Target, a bacterial sensory transduction regulator from Halobacteriales (possibly one domain of it): MANEDAELGHDMLSDEARERLRIIARTAVGDSLRSVTYFTRTDFEQVYLRSDLERDADLSSFIGAEWQSFQLTQDTYGASELGDYQYTIRAFENGYLLRVTTDREGVFITTDGLTMTDVESCASALEETLENWREGNLGEPEDE

Starting binder, a nanobody (VHH) of 112 residues: EVQLVESGGGLVQAGGSLRLSCVASGITISNNRMAWYRQPPGNERDWVATIFGDRTRYADSVKGRFTVSRDNAKNTLYLQMNSLEPEDTATYYCWDFKSEIWGQGTLVTVSS

This is the structural model for those sequences.
């Protein structure tokens, strides 16, 4: 059972965490933002989908491919002179995918357009967010 | 402590103008990526505009009518809103990308 529920996504994140991911992405790429998806090794949640688009039925298999790509990159370049992994960009005919992945979780966004300035700020903010969640810090102004 | 305080909201007739301010303290905003969001009554927050350095980006719904700018000496972000329509009625928030801090919001009501 490849999680037919995984096609619909599950409530893995608090409302506050979902909003943070949406705000980071929307602020960075504006109306070019198509989708935002949070994932772990076993599950995912799509926290944003632009109203003119439909959820891709293959989303769970895409996430599997993203983990394989990350693992291959780490196996190949993990000790290289380039340093530690930061983010992945994929370019397609109709858009872009930006992915930030740690050893246990990740976020990817899809966009109509993407500049390197957008990438640098968005990826950095997403990485910091995932690191804060791993350390038990949410970093939210109202998280008392 | 980092704080953002919005002001300048109020009641305005359709076709009118307002300028919103967001004064930052505890951080220097001169090169930060910052944004204006708005929350219409009963709806979710929606992105309005982003500024990063000298670059600006706007939601399609406000392009040509709204202008975001920054005064580094006053550590203040502005949103100039022209040709206002009833659909612009919302509480407007500024947000700092780096600190991830929201302001408290300022209400704009546009009457027909």
């Amino acid at each position: 059972m490849a999680n037919e529920d995984a096609e619909l996504g599950h409530d893995m994140l608090s409302d506050e965490a979902r909003e943070r991911l949406r705000i980071i992405a929307r602020t960075a790429v504006g109306d070019s933002l198509r989708s935002v998806t949070y994932f772990t090794r076993t599950d995912f949640e799509q926290v944003y989908l632009r109203s003119d688009l439909e959820r891709d039925a293959d989303l769970s298999s895409f996430i599997g491919a993203e983990w394989q790509s990350f693992q291959l990159t780490q196996d190949t370049y993990g000790a290289s002179e380039l340093g530690d992994y930061q983010y992945t960009i994929r370019a397609f005919e109709n858009g872009y995918l930006l992915r930030v992945t740690t050893d246990r979780e990740g976020v990817f966004i899809t966009t109509d357009g993407l500049t390197m300035t957008d990438v640098e700020s968005c990826a950095s903010a997403l990485e910091e967010t995932l690191e804060n969640w791993r350390e038990g810090n949410l970093g939210e102004p109202e998280d008392e | 402590e980092v704080q953002l305080v919005e002001s300048g909201g109020g009641l305005v007739q359709a076709g009118g103008s307002l300028r919103l301010s967001c004064v930052a303290s505890g951080i220097t905003i001169s090169n930060n990526r910052m944004a204006w969001y708005r929350q219409p009554p009963g709806n979710e927050r929606d992105w309005v505009a982003t500024i990063f350095g000298d670059r600006t980006r706007y939601a399609d719904s406000v392009k040509g009518r709204f202008t975001v700018s920054r005064d580094n000496a006053k550590n203040t972000l502005y949103l100039q809103m022209n040709s206002l329509e009833p659909e612009d009625t919302a509480t407007y928030y500024c947000w700092d990308f780096k600190s991830e801090i929201w302001g408290q919001g300022t209400l704009v009501t546009v009457s027909s």

The site is mostly helical. One target stretch runs from Glu19 to Val29 and continues into a loop at Gly30 and Asp31, while another supplies Thr117, Asp118, Ser121, Ala125, Glu128 and Thr129. The starting nanobody meets it with all three CDRs and several framework residues. Numbering is sequential along each chain and follows no antibody scheme.

Every structure and binding effect described here is computed, not measured. Each step mutates the parent sequence, meaning the best design so far, and is compared with it.

## Step 1: A35V and R55Y

The pair A35V and R55Y comes out behind in the prediction. In CDR1, Ala35 rests on the target's Thr27, whereas valine lies against Ile23. In CDR2, Arg55 only grazes the target's Thr117, while tyrosine packs against Thr27 and hydrogen-bonds to its backbone.

The whole pose shifts. The binder's Tyr37 picks up the target's Glu19, but the binder's Arg33 loses its hold on Thr27, Ala28 and Asp118. Neither mutation can be blamed alone, and neither is kept.

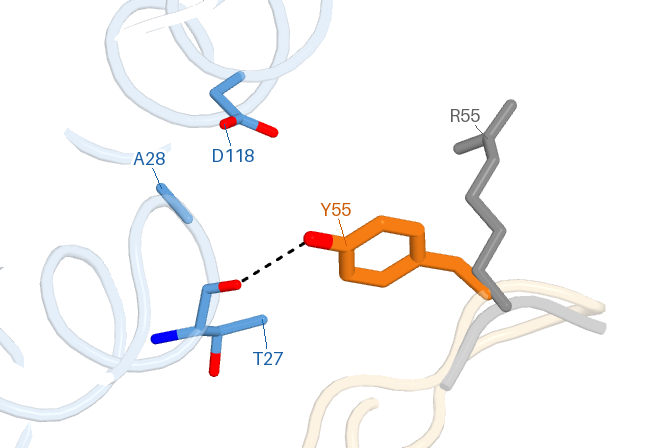
R55Y near target Thr27, Ala28 and Asp118, with the old binder laid onto the new pose, the old side chain gray, the new one orange and target residues blue. Only one of the repeated predictions is pictured each time, with dashes for its possible hydrogen bonds; only those that persist from model to model count as bonds in the text.

## Step 2: E100T

E100T is predicted to be tolerated, with no real change. Glu100 in CDR3 forms a salt bridge with the target's Arg20 but also sits near the like charge of Glu128. Threonine gives up both and hardly reaches Arg20, so the lost attraction and the relieved repulsion may roughly cancel. The parent sequence stays.

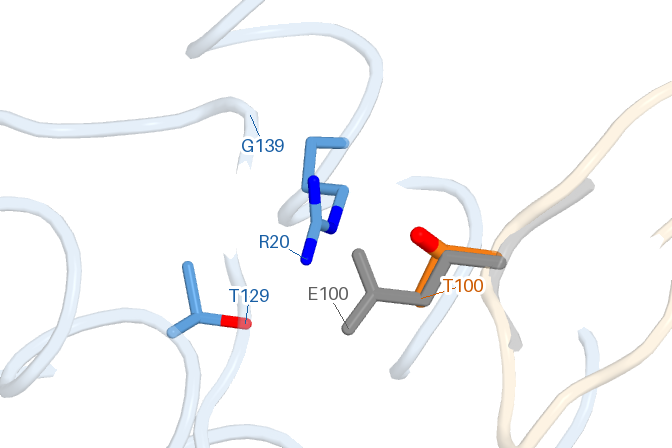
E100T with target Arg20, Thr129 and Gly139.

## Step 3: F52H

With F52H, the nanobody is predicted to bind worse. Phe52 in CDR2 lies against the target's Thr117, whereas the more polar histidine merely brushes Ser121. The binder's Tyr37 and Arg57 also lose hydrogen bonds to the target backbone at Thr27 and Ala28, respectively. A nonpolar side chain may seat this loop better, and Phe52 is retained.

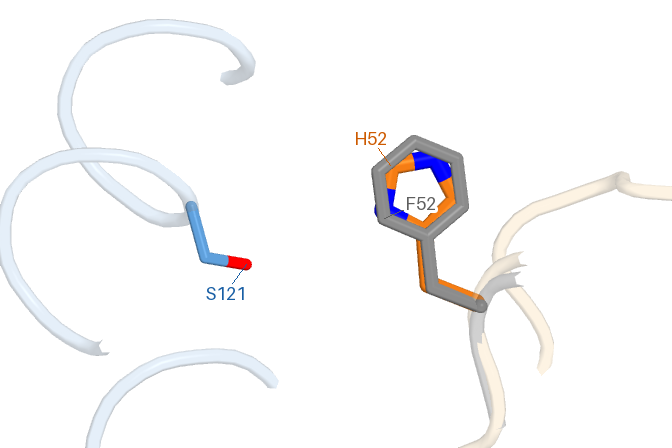
F52H beside target Ser121, with the old binder laid onto the new pose.

## Step 4: A35L

A35L is predicted to be severely damaging. Where the binder's alanine sets a single methyl group against the target's Thr27, leucine yields no reliable model of the complex. The likely reason is that the space is too tight for a longer, branched side chain. The mutation is dropped.

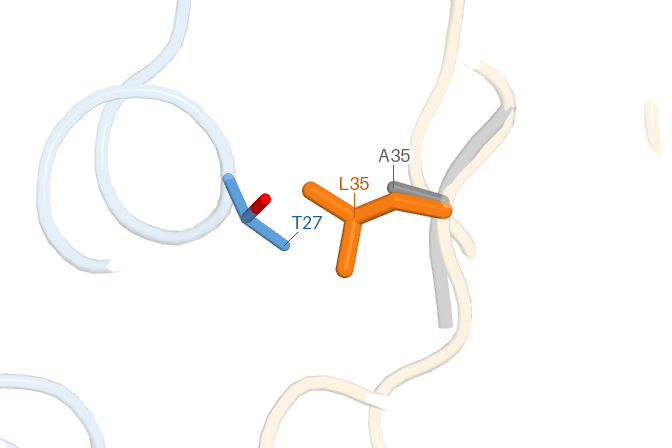
A35L and target Thr27, with the variant laid onto the earlier design's pose.

## Step 5: A35S

A35S falls far behind in the prediction. Serine makes only faint contact with the target's Thr27, and the binder's Thr50 loses its hydrogen bond to that residue's backbone. Since serine is only slightly larger than alanine, polarity probably matters too: a hydroxyl is costly to bury without a good partner. Ala35 stays.

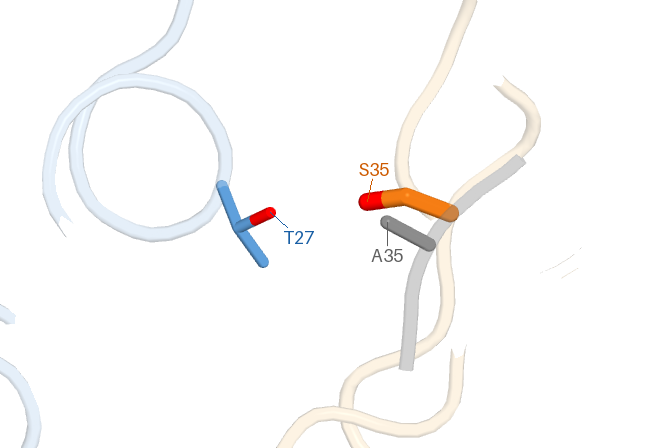
A35S next to target Thr27.

## Step 6: W95V

The W95V variant is predicted to bind worse. Trp95 in CDR3 spreads its broad ring system over the target's Ile23, Ile24 and Thr27, while valine makes no lasting contact. The binder's Arg33 also loses its hydrogen bond to the target's Ala28 backbone. Valine is hydrophobic but apparently too short to cover this patch, and it is not adopted.

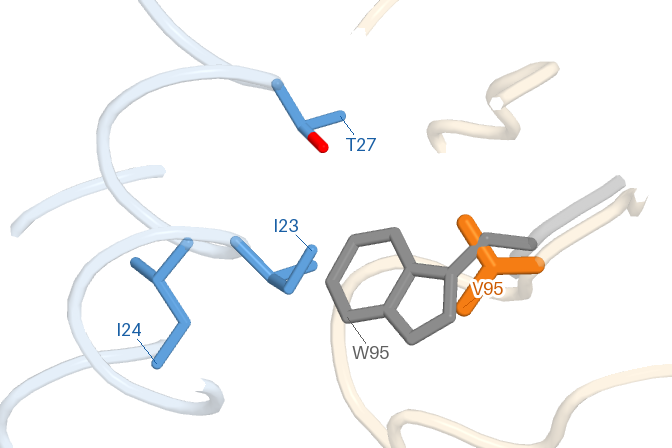
W95V with target Ile23, Ile24 and Thr27.

## Step 7: F52L and R55H

Together, F52L and R55H come out about level in the prediction. Leucine retains a light touch on the target's Thr117, where phenylalanine sits firmly, and His55 gives up arginine's marginal contact with the same residue. The binder's Arg57 also comes off the target's Val29.

Position 52 thus seems not to require an aromatic ring, although the second mutation leaves some doubt. The parent sequence is unchanged.

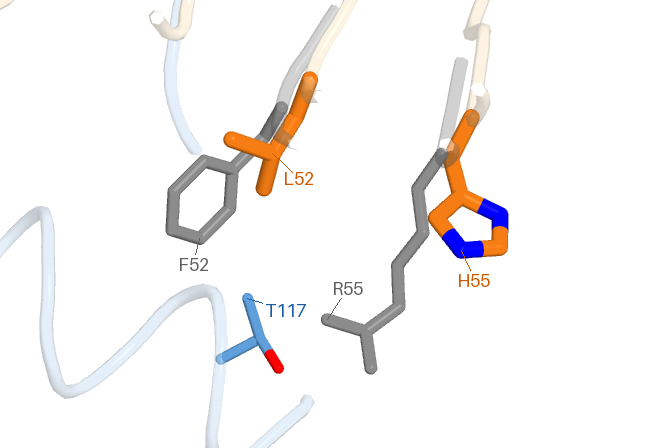
F52L and R55H near target Thr117.

## Step 8: A35Q

The prediction puts A35Q far behind. The binder's snug alanine contact with the target's Thr27 gives way to a complex that cannot be placed with confidence. Glutamine is both long and polar, so it plausibly combines the drawbacks of leucine and serine. It is discarded.

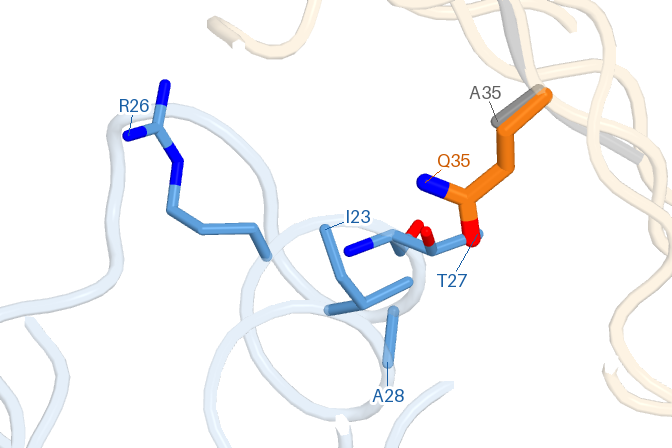
A35Q with target Ile23, Arg26, Thr27 and Ala28, the variant laid onto the earlier design's pose.

## Step 9: A35H and E100W

Combining A35H with E100W is predicted to be highly damaging. The mutations replace the binder's methyl group on the target's Thr27 and its salt bridge to Arg20, and no dependable pose emerges. Given the other results at position 35, histidine is the likelier culprit, but tryptophan's own effect is unknown. Both are left out.

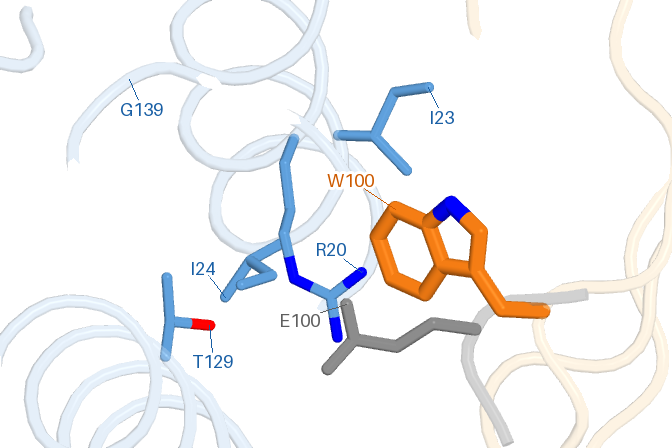
E100W with target Arg20, Ile23, Ile24, Thr129 and Gly139.

## Step 10: W95H

W95H is predicted to bind much worse. With the binder's tryptophan gone from the target's Ile23, Ile24 and Thr27, the model finds no convincing arrangement. Histidine keeps a ring, but a smaller and more polar one. Taken with valine, this suggests that the position needs both bulk and hydrophobic surface, and Trp95 remains.

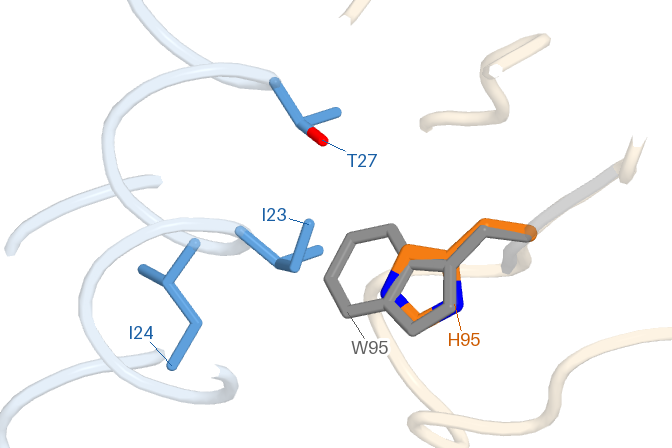
W95H with target Ile23, Ile24 and Thr27, the variant laid onto the earlier design's pose.

## Step 11: E100Y

E100Y is predicted to be tolerated, neither ahead nor behind. In place of glutamate's salt bridge, the binder's tyrosine packs against the target's Arg20, Ile24 and Glu128, and hydrogen-bonds to Glu128 and the Ala125 backbone. Meanwhile the binder's Arg33 loses its bonds to the target's Ala28 and Asp118. Local gains may be offset by those losses, and the parent sequence stands.

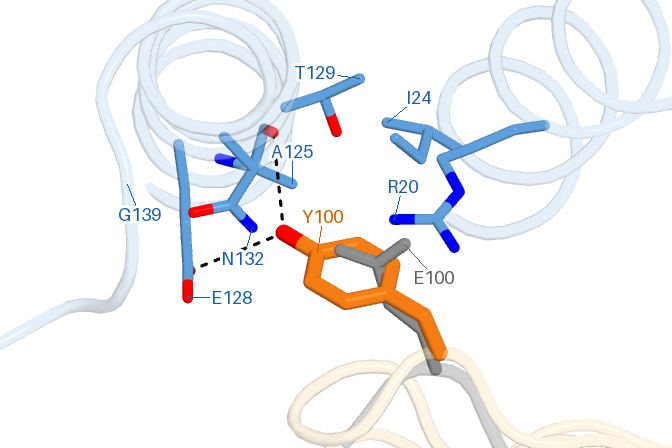
E100Y among target Arg20, Ile24, Ala125, Glu128, Thr129, Asn132 and Gly139.

## Step 12: R55L

R55L leaves predicted binding about where it is. The binder's Arg55 only skims the target's Thr117, and leucine has no stable contact, so the position appears to contribute little. The binder's Arg33 again loses its bonds to the target's Ala28 and Asp118, and Arg57 leaves Val29. The contacts do not explain why these losses cost so little. The mutation is not carried forward.

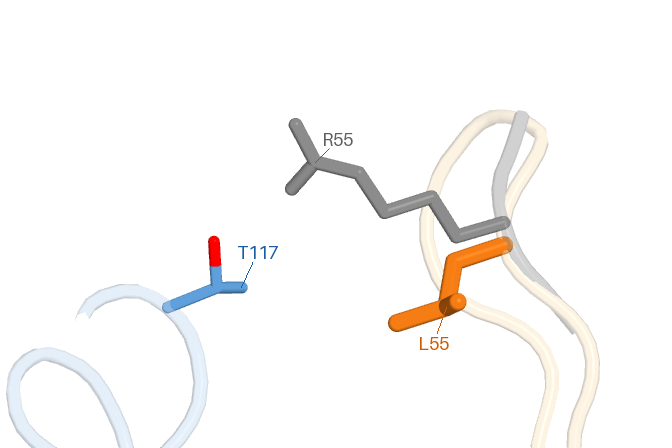
R55L near target Thr117.

## Step 13: F97H

F97H comes out far behind in the prediction. Phe97 in CDR3 spans both helical stretches of the target, touching Ile24, Thr27 and Ala28 on one and Ser121 and Ala125 on the other. Histidine gives no trustworthy pose, probably because its polar ring suits this largely nonpolar groove poorly. The parent sequence is retained.

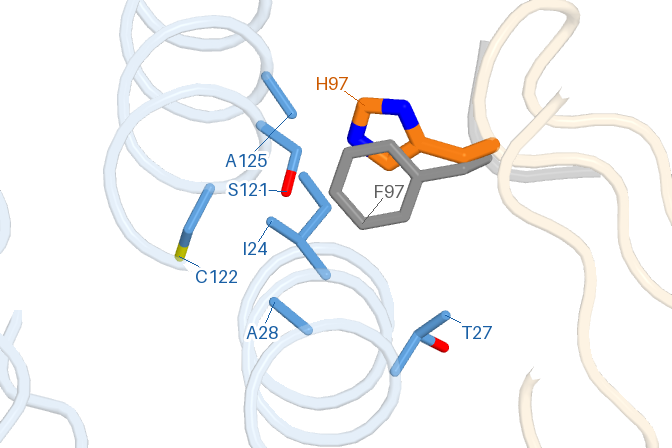
F97H with target Ile24, Thr27, Ala28, Ser121, Cys122 and Ala125, the variant laid onto the earlier design's pose.

## Step 14: E100Q

E100Q is predicted to be advantageous. The binder's glutamine trades the salt bridge with the target's Arg20 for packing on Ile24 and a hydrogen bond to Thr129, and it carries no charge to repel Glu128. Elsewhere, the binder's Asp46 loses its salt bridge to the target's Arg26, and Arg57 parts from Val29.

Removing the charge is unlikely to be the whole explanation, since threonine and tyrosine do that too. Glutamine may have the right reach and shape for an amide contact with Thr129. This variant becomes the parent sequence.

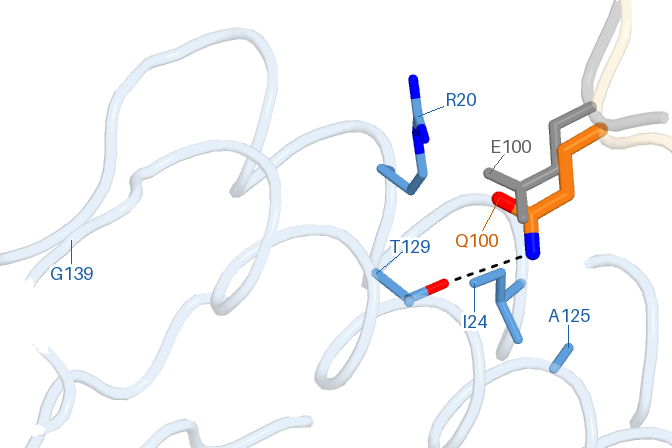
E100Q with target Arg20, Ile24, Ala125, Thr129 and Gly139.

## Step 15: A35S

On the E100Q background, A35S is again predicted to bind far worse. Here alanine and serine both touch the target's Thr27 only lightly, so direct packing does not account for the gap. As before, the binder's Thr50 loses its hydrogen bond to the Thr27 backbone, which suggests that the hydroxyl disturbs its surroundings. Ala35 is kept.

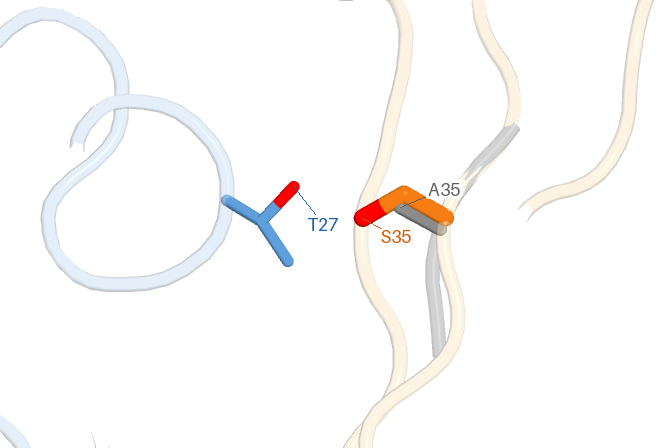
A35S beside target Thr27.

## Step 16: R57N and Y58D

The CDR2 pair R57N and Y58D comes out ahead in the prediction. Arg57 hydrogen-bonds to the target's Ala28 backbone and forms a salt bridge with Asp118, whereas asparagine just brushes Val29 and Gly30. Position 58 has only slight contact with the target's Asp31, as either tyrosine or aspartate.

The contacts do not explain the gain, and neither mutation is tested alone. Both join E100Q in the parent sequence.

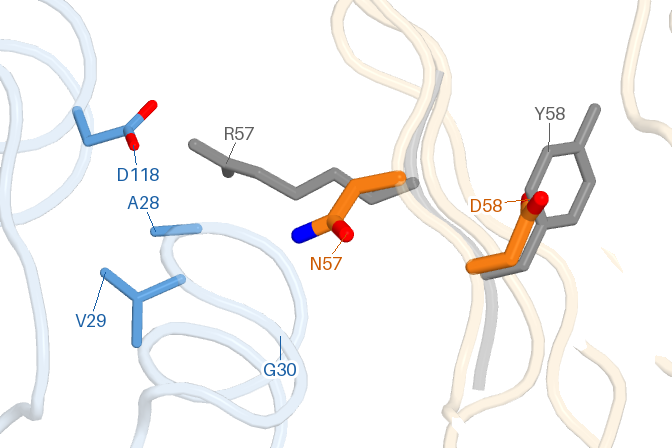
R57N and Y58D with target Ala28, Val29, Gly30 and Asp118.

## Step 17: F97L

With F97L, the design is predicted to bind better. Leucine keeps phenylalanine's contacts with the target's Ile24, Thr27, Ser121 and Ala125, giving up only Ala28. The binder's Arg33 gains packing on Ser121 and a hydrogen bond to the Thr117 backbone. Trp95 now reaches the target's Arg20, although both it and Gln100 come away from Ile24.

Unlike histidine, leucine keeps the position nonpolar, and its smaller size may let neighboring residues settle more closely. The mutation is adopted.

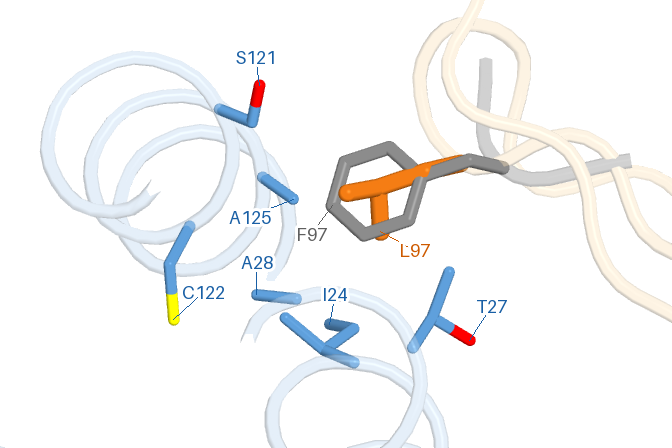
F97L with target Ile24, Thr27, Ala28, Ser121, Cys122 and Ala125.

## The resulting design

The best design carries R57N, Y58D, F97L and E100Q. It is predicted to bind far better than the starting nanobody, and its interface is modelled with confidence.

Final sequence: EVQLVESGGGLVQAGGSLRLSCVASGITISNNRMAWYRQPPGNERDWVATIFGDRTNDADSVKGRFTVSRDNAKNTLYLQMNSLEPEDTATYYCWDLKSQIWGQGTLVTVSS

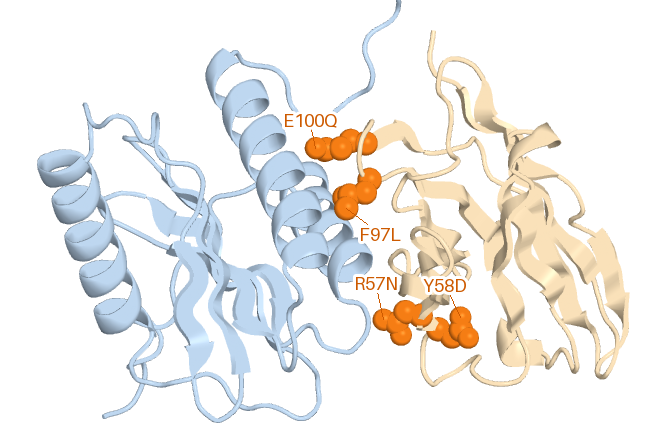
The whole final complex, with the target pale blue, the binder pale orange and side chains that differ from the start as orange spheres.

## What the predictions favor

The interface centers on the target's Ile23, Ile24 and Thr27. The predictions favor covering them with a large aromatic side chain at binder position 95 and a hydrophobic one at 97, where leucine does better than phenylalanine. Position 35 favors the small, nonpolar alanine. At the edges, position 100 does best with neutral glutamine reaching the target's Thr129, and position 52 appears to prefer a nonpolar residue beside Thr117.

Several unmutated binder residues support this core in the final model. Tyr37 and Thr50 hydrogen-bond to the target's Thr27, Trp102 rests on Ile23, and Trp47 covers Arg26, Gly30 and Asp31. The binder's Arg33, Glu44 and Arg45 form salt bridges with the target's Asp118, Arg22 and Glu19, respectively. Position 55 seems permissive, while Asn57 and Asp58 are supported only as a pair.

The predictions argue against bulk or polarity at position 35, a small side chain at 95, and histidine at 52, 95 or 97. They also caution against judging a design by its salt bridges, since those at positions 57 and 100 are both given up in steps that improve predicted binding.